Side-chain requirements for a minibinder against a bacterial ribonuclease P protein

The chosen site on the protein component of bacterial ribonuclease P poses a problem of mixed chemistry. Lysines and arginine lie beside hydrophobic side chains and exposed backbone, so a binder must accommodate positive charge, cover nonpolar surface and satisfy hydrogen bonds within one area. The starting design is a 69-residue minibinder with three helices. All structures and binding outcomes described here are computed predictions, and none has been measured.

Target sequence: MLPKAKRLNLSKDFKFVASGVKINTHNFKVMYKFKGEEEPLVGVAISKQNFKKAVDRNRAKRLCFEVLKKIYPSLKRGLNLVIMPRAQILQGSTDDLSLELGKINDIHKTD

Starting binder sequence: MSLPERIAGLQREQGRLFDRFGLNYVKLEAKSPEDAARLAYEYAAFQMDSPEELAEFRRLLEEALRQFQ

Modelled complex:
Amino acid sequence: MLPKAKRLNLSKDFKFVASGVKINTHNFKVMYKFKGEEEPLVGVAISKQNFKKAVDRNRAKRLCFEVLKKIYPSLKRGLNLVIMPRAQILQGSTDDLSLELGKINDIHKTD
Amino acid sequence: MSLPERIAGLQREQGRLFDRFGLNYVKLEAKSPEDAARLAYEYAAFQMDSPEELAEFRRLLEEALRQFQ
Repeated sequence: MLPKAKRLNLSKDFKFVASGVKINTHNFKVMYKFKGEEEPLVGVAISKQNFKKAVDRNRAKRLCFEVLKKIYPSLKRGLNLVIMPRAQILQGSTDDLSLELGKINDIHKTD
Repeated sequence: MSLPERIAGLQREQGRLFDRFGLNYVKLEAKSPEDAARLAYEYAAFQMDSPEELAEFRRLLEEALRQFQ
């Protein structure tokens, strides 16, 4: 699990991130914005409309943070990122989901 | 009502509205009732896929805002 220091505080930081870039991918809704050159901050928003059962919301959240942990080393400094999973992610693998987010060129280091 | 009381009152109504639409609610830091309404709309829109549902949500959010402006 990612350390709390690397997690975006949605209550405090949503306003900043929501004014940034918004992207839809197959399995995610994504928003991001850059601020300074600090370590990346990443967060997960879960929609009850996509995950009616609490166990599914908990599983979706866990999958998202596993994916974020996997891609975290490639993220550009200063990134503030929020992902929201679509319902179908419960059928996906962390490898496939990580590759999907890896295609968002703007958020990943080039080297 | 003071500015903090107006924001808090509006955000309580926003919480009820989020529950009505089956959305996760987070109390977002806001500077004014108008700011609180805008942030709630953006957060709800992020969670919703139905344009029709979002339009109804927006209408009710505007009604709530008028109570606390």

The first mutant, D35E, is superior to the starting design by the score. In the binder's second helix, Asp35 forms a salt bridge with target Lys15, and glutamate preserves it. The extra methylene may let the carboxylate meet the lysine more comfortably. This replacement is carried forward.

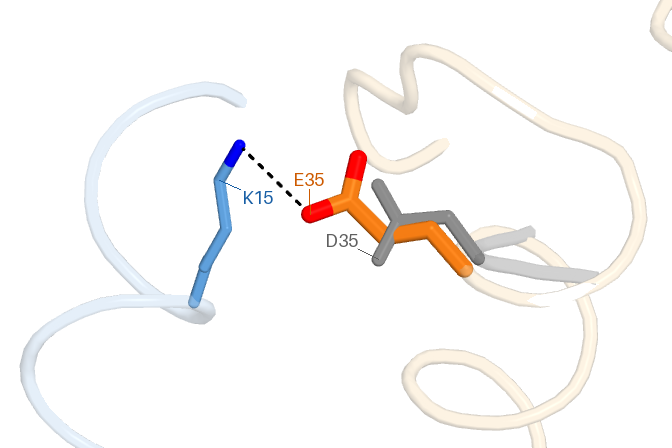
D35E beside target Lys15, with the old side chain in gray, the new one in orange and target residues in blue. Each close-up shows one of several predicted models, with close polar atoms joined by dashes; the text follows the consensus of the predictions, so the two can differ.

N24F ranks far lower than the best design so far. The binder's loop residue Asn24 hydrogen-bonds to the backbone of target Ile46 and rests against Lys48. Phenylalanine touches target Ile46, Ser47, Lys48 and Arg57 but cannot make that bond, and binder Lys27 also loses its backbone bond to target Ser11. Broader contact apparently does not compensate for a well-placed polar group.

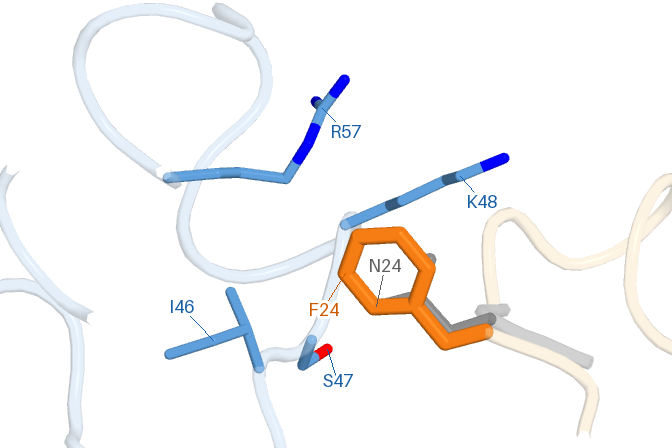
N24F with target Ile46, Ser47, Lys48 and Arg57.

Y43M is predicted to diminish binding. At this second-helix position, methionine lies against target Phe14 as tyrosine does, but binder Lys27 and Glu29 lose their backbone hydrogen bonds to target Ser11. A flexible chain may support the neighboring loop less well than a rigid ring.

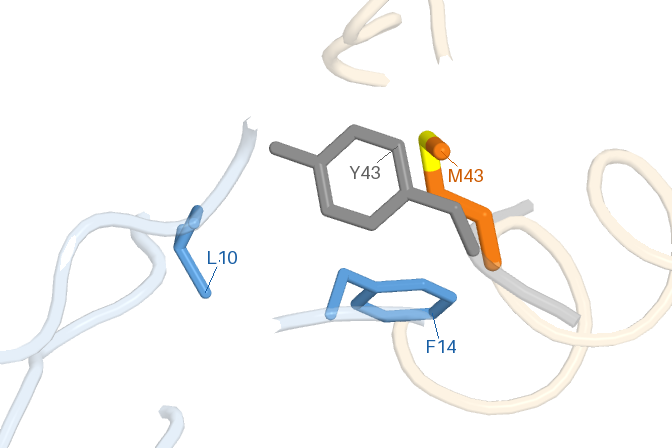
Y43M near target Leu10 and Phe14.

The loop mutant L23A is inferior by the score. Leucine packs against target Gln49, whereas alanine only grazes Lys48. Backbone bonds from binder Gln47 to target Ser47 and from binder Met48 to target Lys29 also disappear, suggesting that leucine helps seat the surrounding structure.

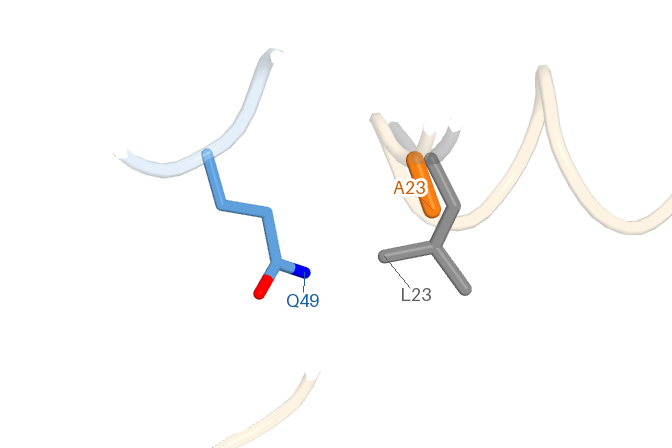
L23A and target Gln49.

F46W is predicted to boost binding greatly. From the second helix, Phe46 contacts target Lys29, Met31, Ala45, Val82 and Met84. Tryptophan retains these partners and adds Lys22 and Val30, although the backbone bond to Lys29 is lost. The larger indole probably covers this hydrophobic patch more completely. Elsewhere, some contacts lapse, including binder Leu23 against target Gln49, while target Lys48 gains a salt bridge with binder Asp19 and a backbone bond with binder Gly22. F46W joins D35E in the best design so far, the basis for comparison from here.

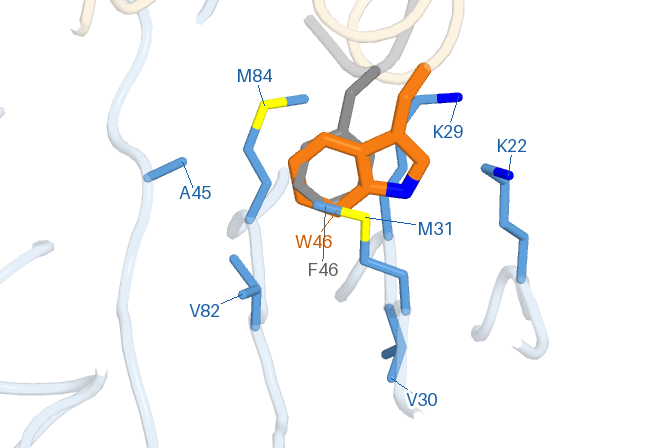
F46W among target Lys22, Lys29, Val30, Met31, Ala45, Val82 and Met84.

Y43W is predicted to be strongly deleterious. The indole keeps tyrosine's contacts with target Leu10 and Phe14 and extends to Ala45 and Met84. However, binder Asn24 loses its packing against target Ala45 and Ile46, and binder Gly22 its bond to target Lys48. The added bulk seems to crowd an area already served by binder Asn24 and Trp46.

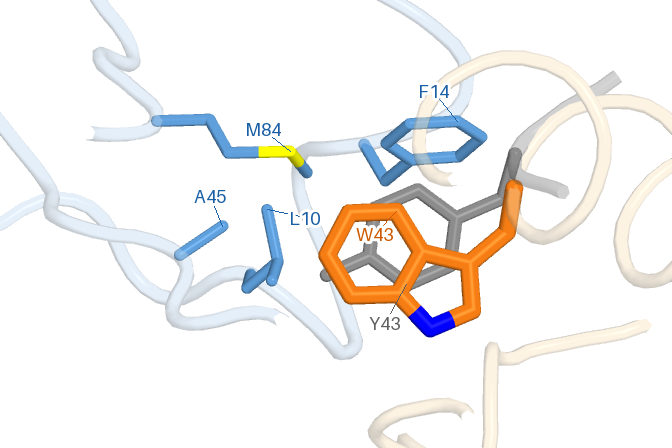
Y43W with target Leu10, Phe14, Ala45 and Met84.

With E42L, the design ranks lower. Glu42, in the binder's second helix, now both lies against target Phe14 and pairs with target Lys22. Leucine preserves only the nonpolar contact, so the missing salt bridge is the likely cost.

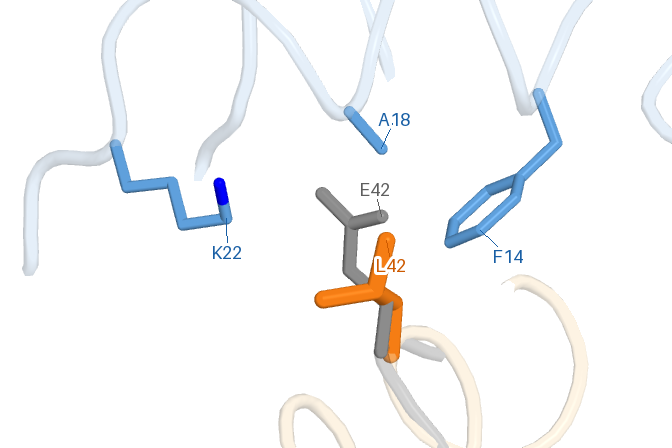
E42L alongside target Phe14, Ala18 and Lys22.

D49W is far inferior by the score. The binder's Asp49, in the loop after the second helix, forms salt bridges with target Lys29 and Arg86. Tryptophan packs against both but offers no countercharge, which these basic side chains appear to prefer to an aromatic surface.

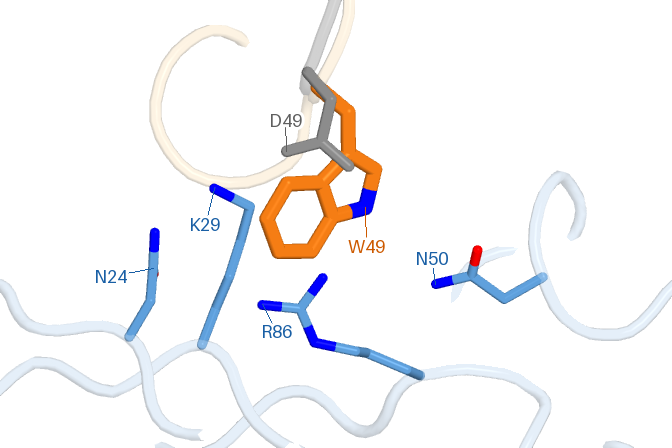
D49W surrounded by target Asn24, Lys29, Asn50 and Arg86.

The replacement K27S is predicted to be neutral. This binder loop residue hydrogen-bonds to target Ser11 through its backbone, and serine does the same, which would explain why the side chain matters little. Lys27 is retained.

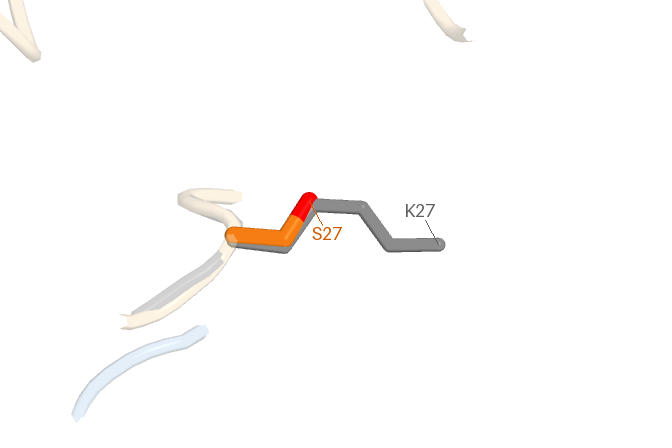
K27S, with no target residue close enough to be drawn.

N24Q is predicted to diminish binding sharply. Glutamine still touches target Ala45 but loses both asparagine's packing against Ile46 and its hydrogen bond to that residue's backbone. Since phenylalanine also forfeits this bond, the position seems to need an amide at just the reach that asparagine provides.

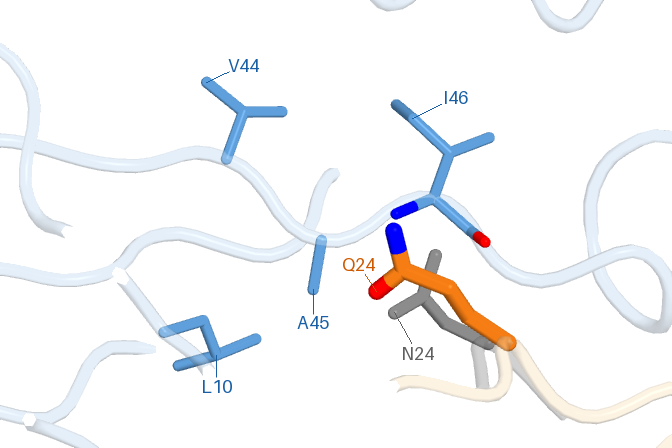
N24Q near target Leu10, Val44, Ala45 and Ile46.

L23F ranks lower than the best design so far. In the presence of Trp46, binder Leu23 only brushes target Ser47 and Gln49, whereas phenylalanine packs against Gln49. The contacts do not explain why this closer approach fares worse.

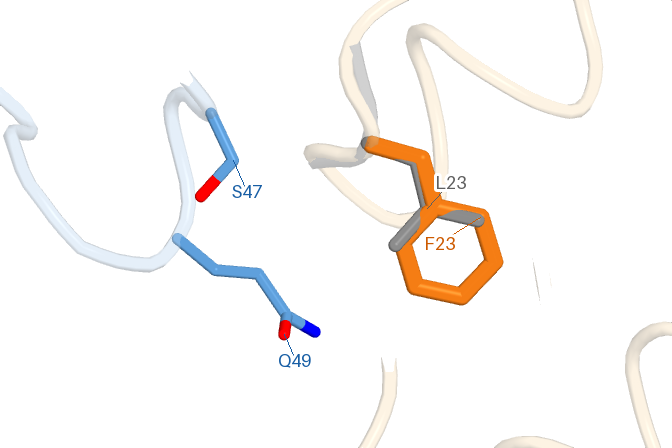
L23F beside target Ser47 and Gln49.

F21Y leaves the ranking essentially unchanged. Phe21, in the binder's first helix, makes a backbone hydrogen bond to target Gln49. With tyrosine only a faint contact remains, and binder Glu53 also loses its bond to Gln49, so these interactions may contribute little. The replacement is not adopted.

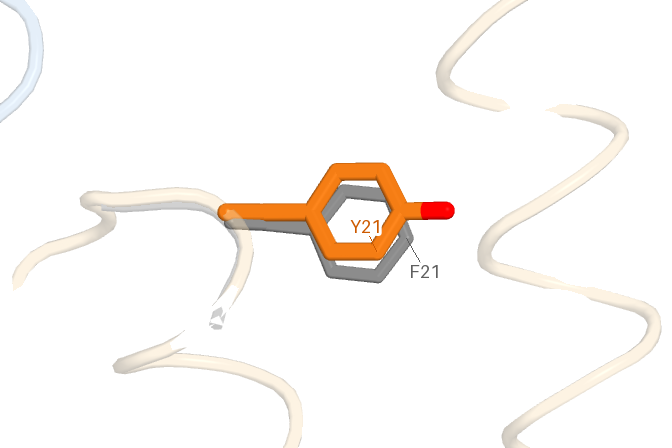
F21Y, shown without target residues because none is near enough.

For L23S, the predicted effect is severely deleterious. Serine, like leucine, makes only marginal contact around target Gln49, but the adjacent binder Asn24 no longer packs against target Ala45. Taken with the alanine and phenylalanine mutants, this suggests that leucine's size and nonpolar shape support the binder's own loop.

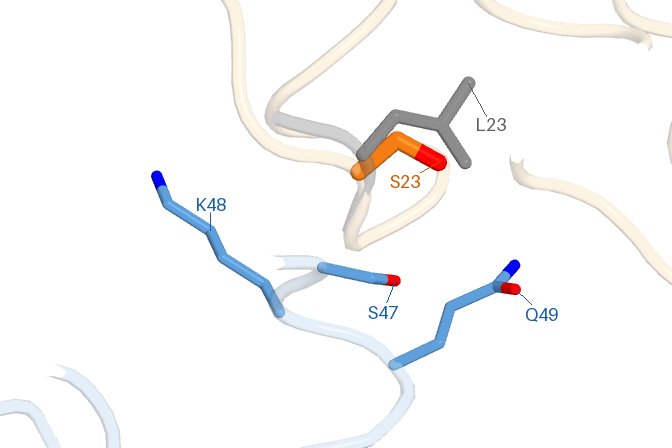
L23S with target Ser47, Lys48 and Gln49.

D49M ranks much lower. Methionine gives up the salt bridges to target Lys29 and Arg86 and scarcely reaches target Gln49, while binder Gly22, Asn24 and Leu39 each lose a contact. As with tryptophan here, removal of the negative charge is the most plausible cause.

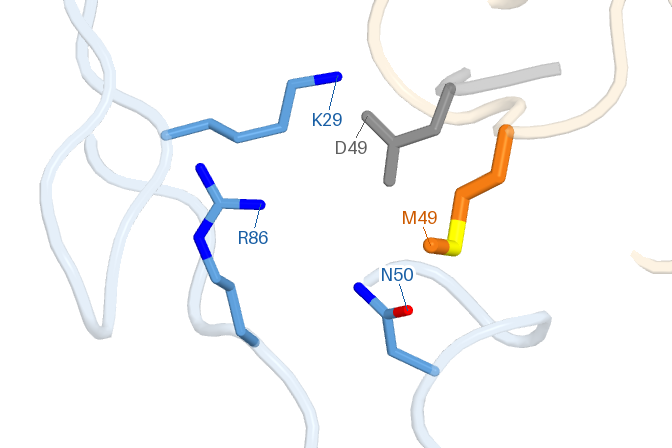
D49M near target Lys29, Asn50 and Arg86.

A large predicted loss of binding follows L28K. The binder's loop residue Leu28 packs against target Phe14, whereas lysine leaves the ring and only skims Ser11. Binder Asn24 and Val26 also lose packing, against target Ala45 and Ser11 respectively. A positive charge is probably a poor substitute for nonpolar cover on this already basic surface.

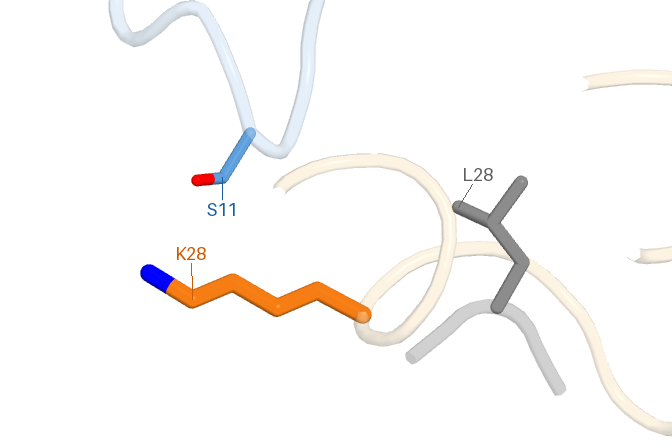
L28K and target Ser11, with the old binder laid onto the new pose.

Q47W is markedly inferior by the score. Gln47, in the binder's second helix, rests against target Met84. The mutant's placement on the target is too uncertain for its contacts to be interpreted. A second indole next to Trp46 may not fit, but this is conjecture.

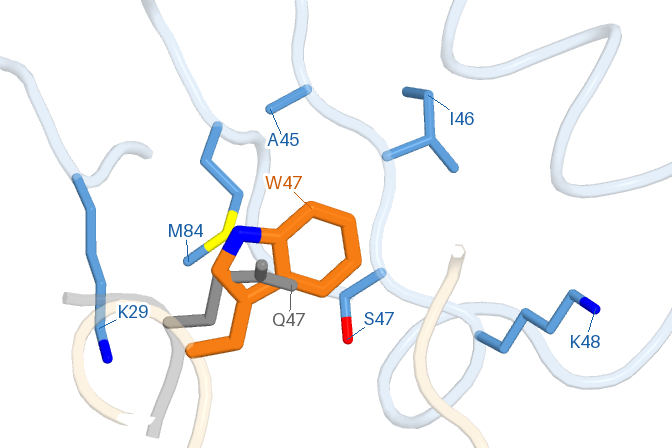
Q47W with target Lys29, Ala45, Ile46, Ser47, Lys48 and Met84.

Y43F is predicted to be deleterious. Phenylalanine preserves tyrosine's packing against target Leu10 and Phe14, so the contacts leave the decline unexplained. The hydroxyl seems to matter, although no hydrogen bond from it to the target is identified.

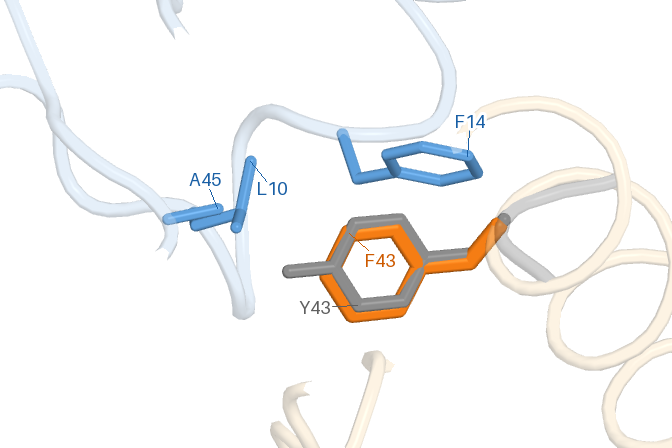
Y43F beside target Leu10, Phe14 and Ala45.

The best design overall carries D35E and F46W. It ranks far higher than the starting design, and its interface is predicted with confidence.

Final binder sequence: MSLPERIAGLQREQGRLFDRFGLNYVKLEAKSPEEAARLAYEYAAWQMDSPEELAEFRRLLEEALRQFQ

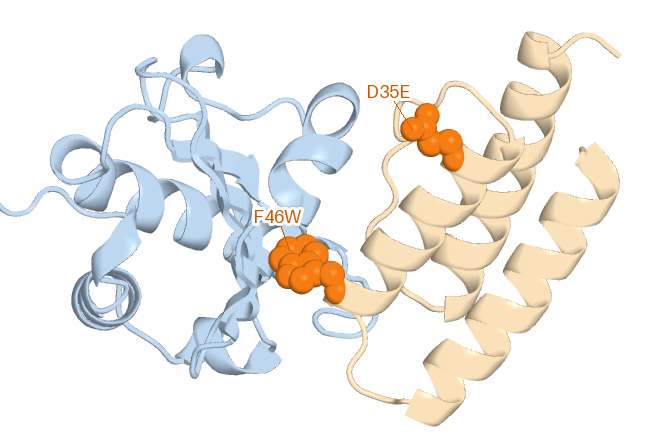
The final complex, with the target in pale blue, the binder in pale orange and the side chains that differ from the start as orange spheres.

For this target, the predictions favor a nonpolar center bordered by acidic side chains. Binder position 46 is best served by tryptophan, covering the target patch around Met31, Ala45, Val82 and Met84, while Leu28 and Tyr43 cover target Phe14. Around these, the preferred residues are glutamate at 35 for target Lys15, glutamate at 42 for Lys22, and aspartate at 49 for Lys29 and Arg86. The binder's first loop is favored with asparagine at 24, bonding to the backbone of target Ile46, and leucine at 23, apparently as structural support. Positions 21 and 27 tolerate the replacements tried.

The predictions disfavor trading the acids at 42 and 49 for hydrophobic residues, placing lysine at 28, lengthening the side chain at 24, or exchanging Tyr43 even for phenylalanine. Tryptophan is disfavored at 43, 47 and 49, so added bulk is expected to help only where the target offers both room and a nonpolar surface to receive it.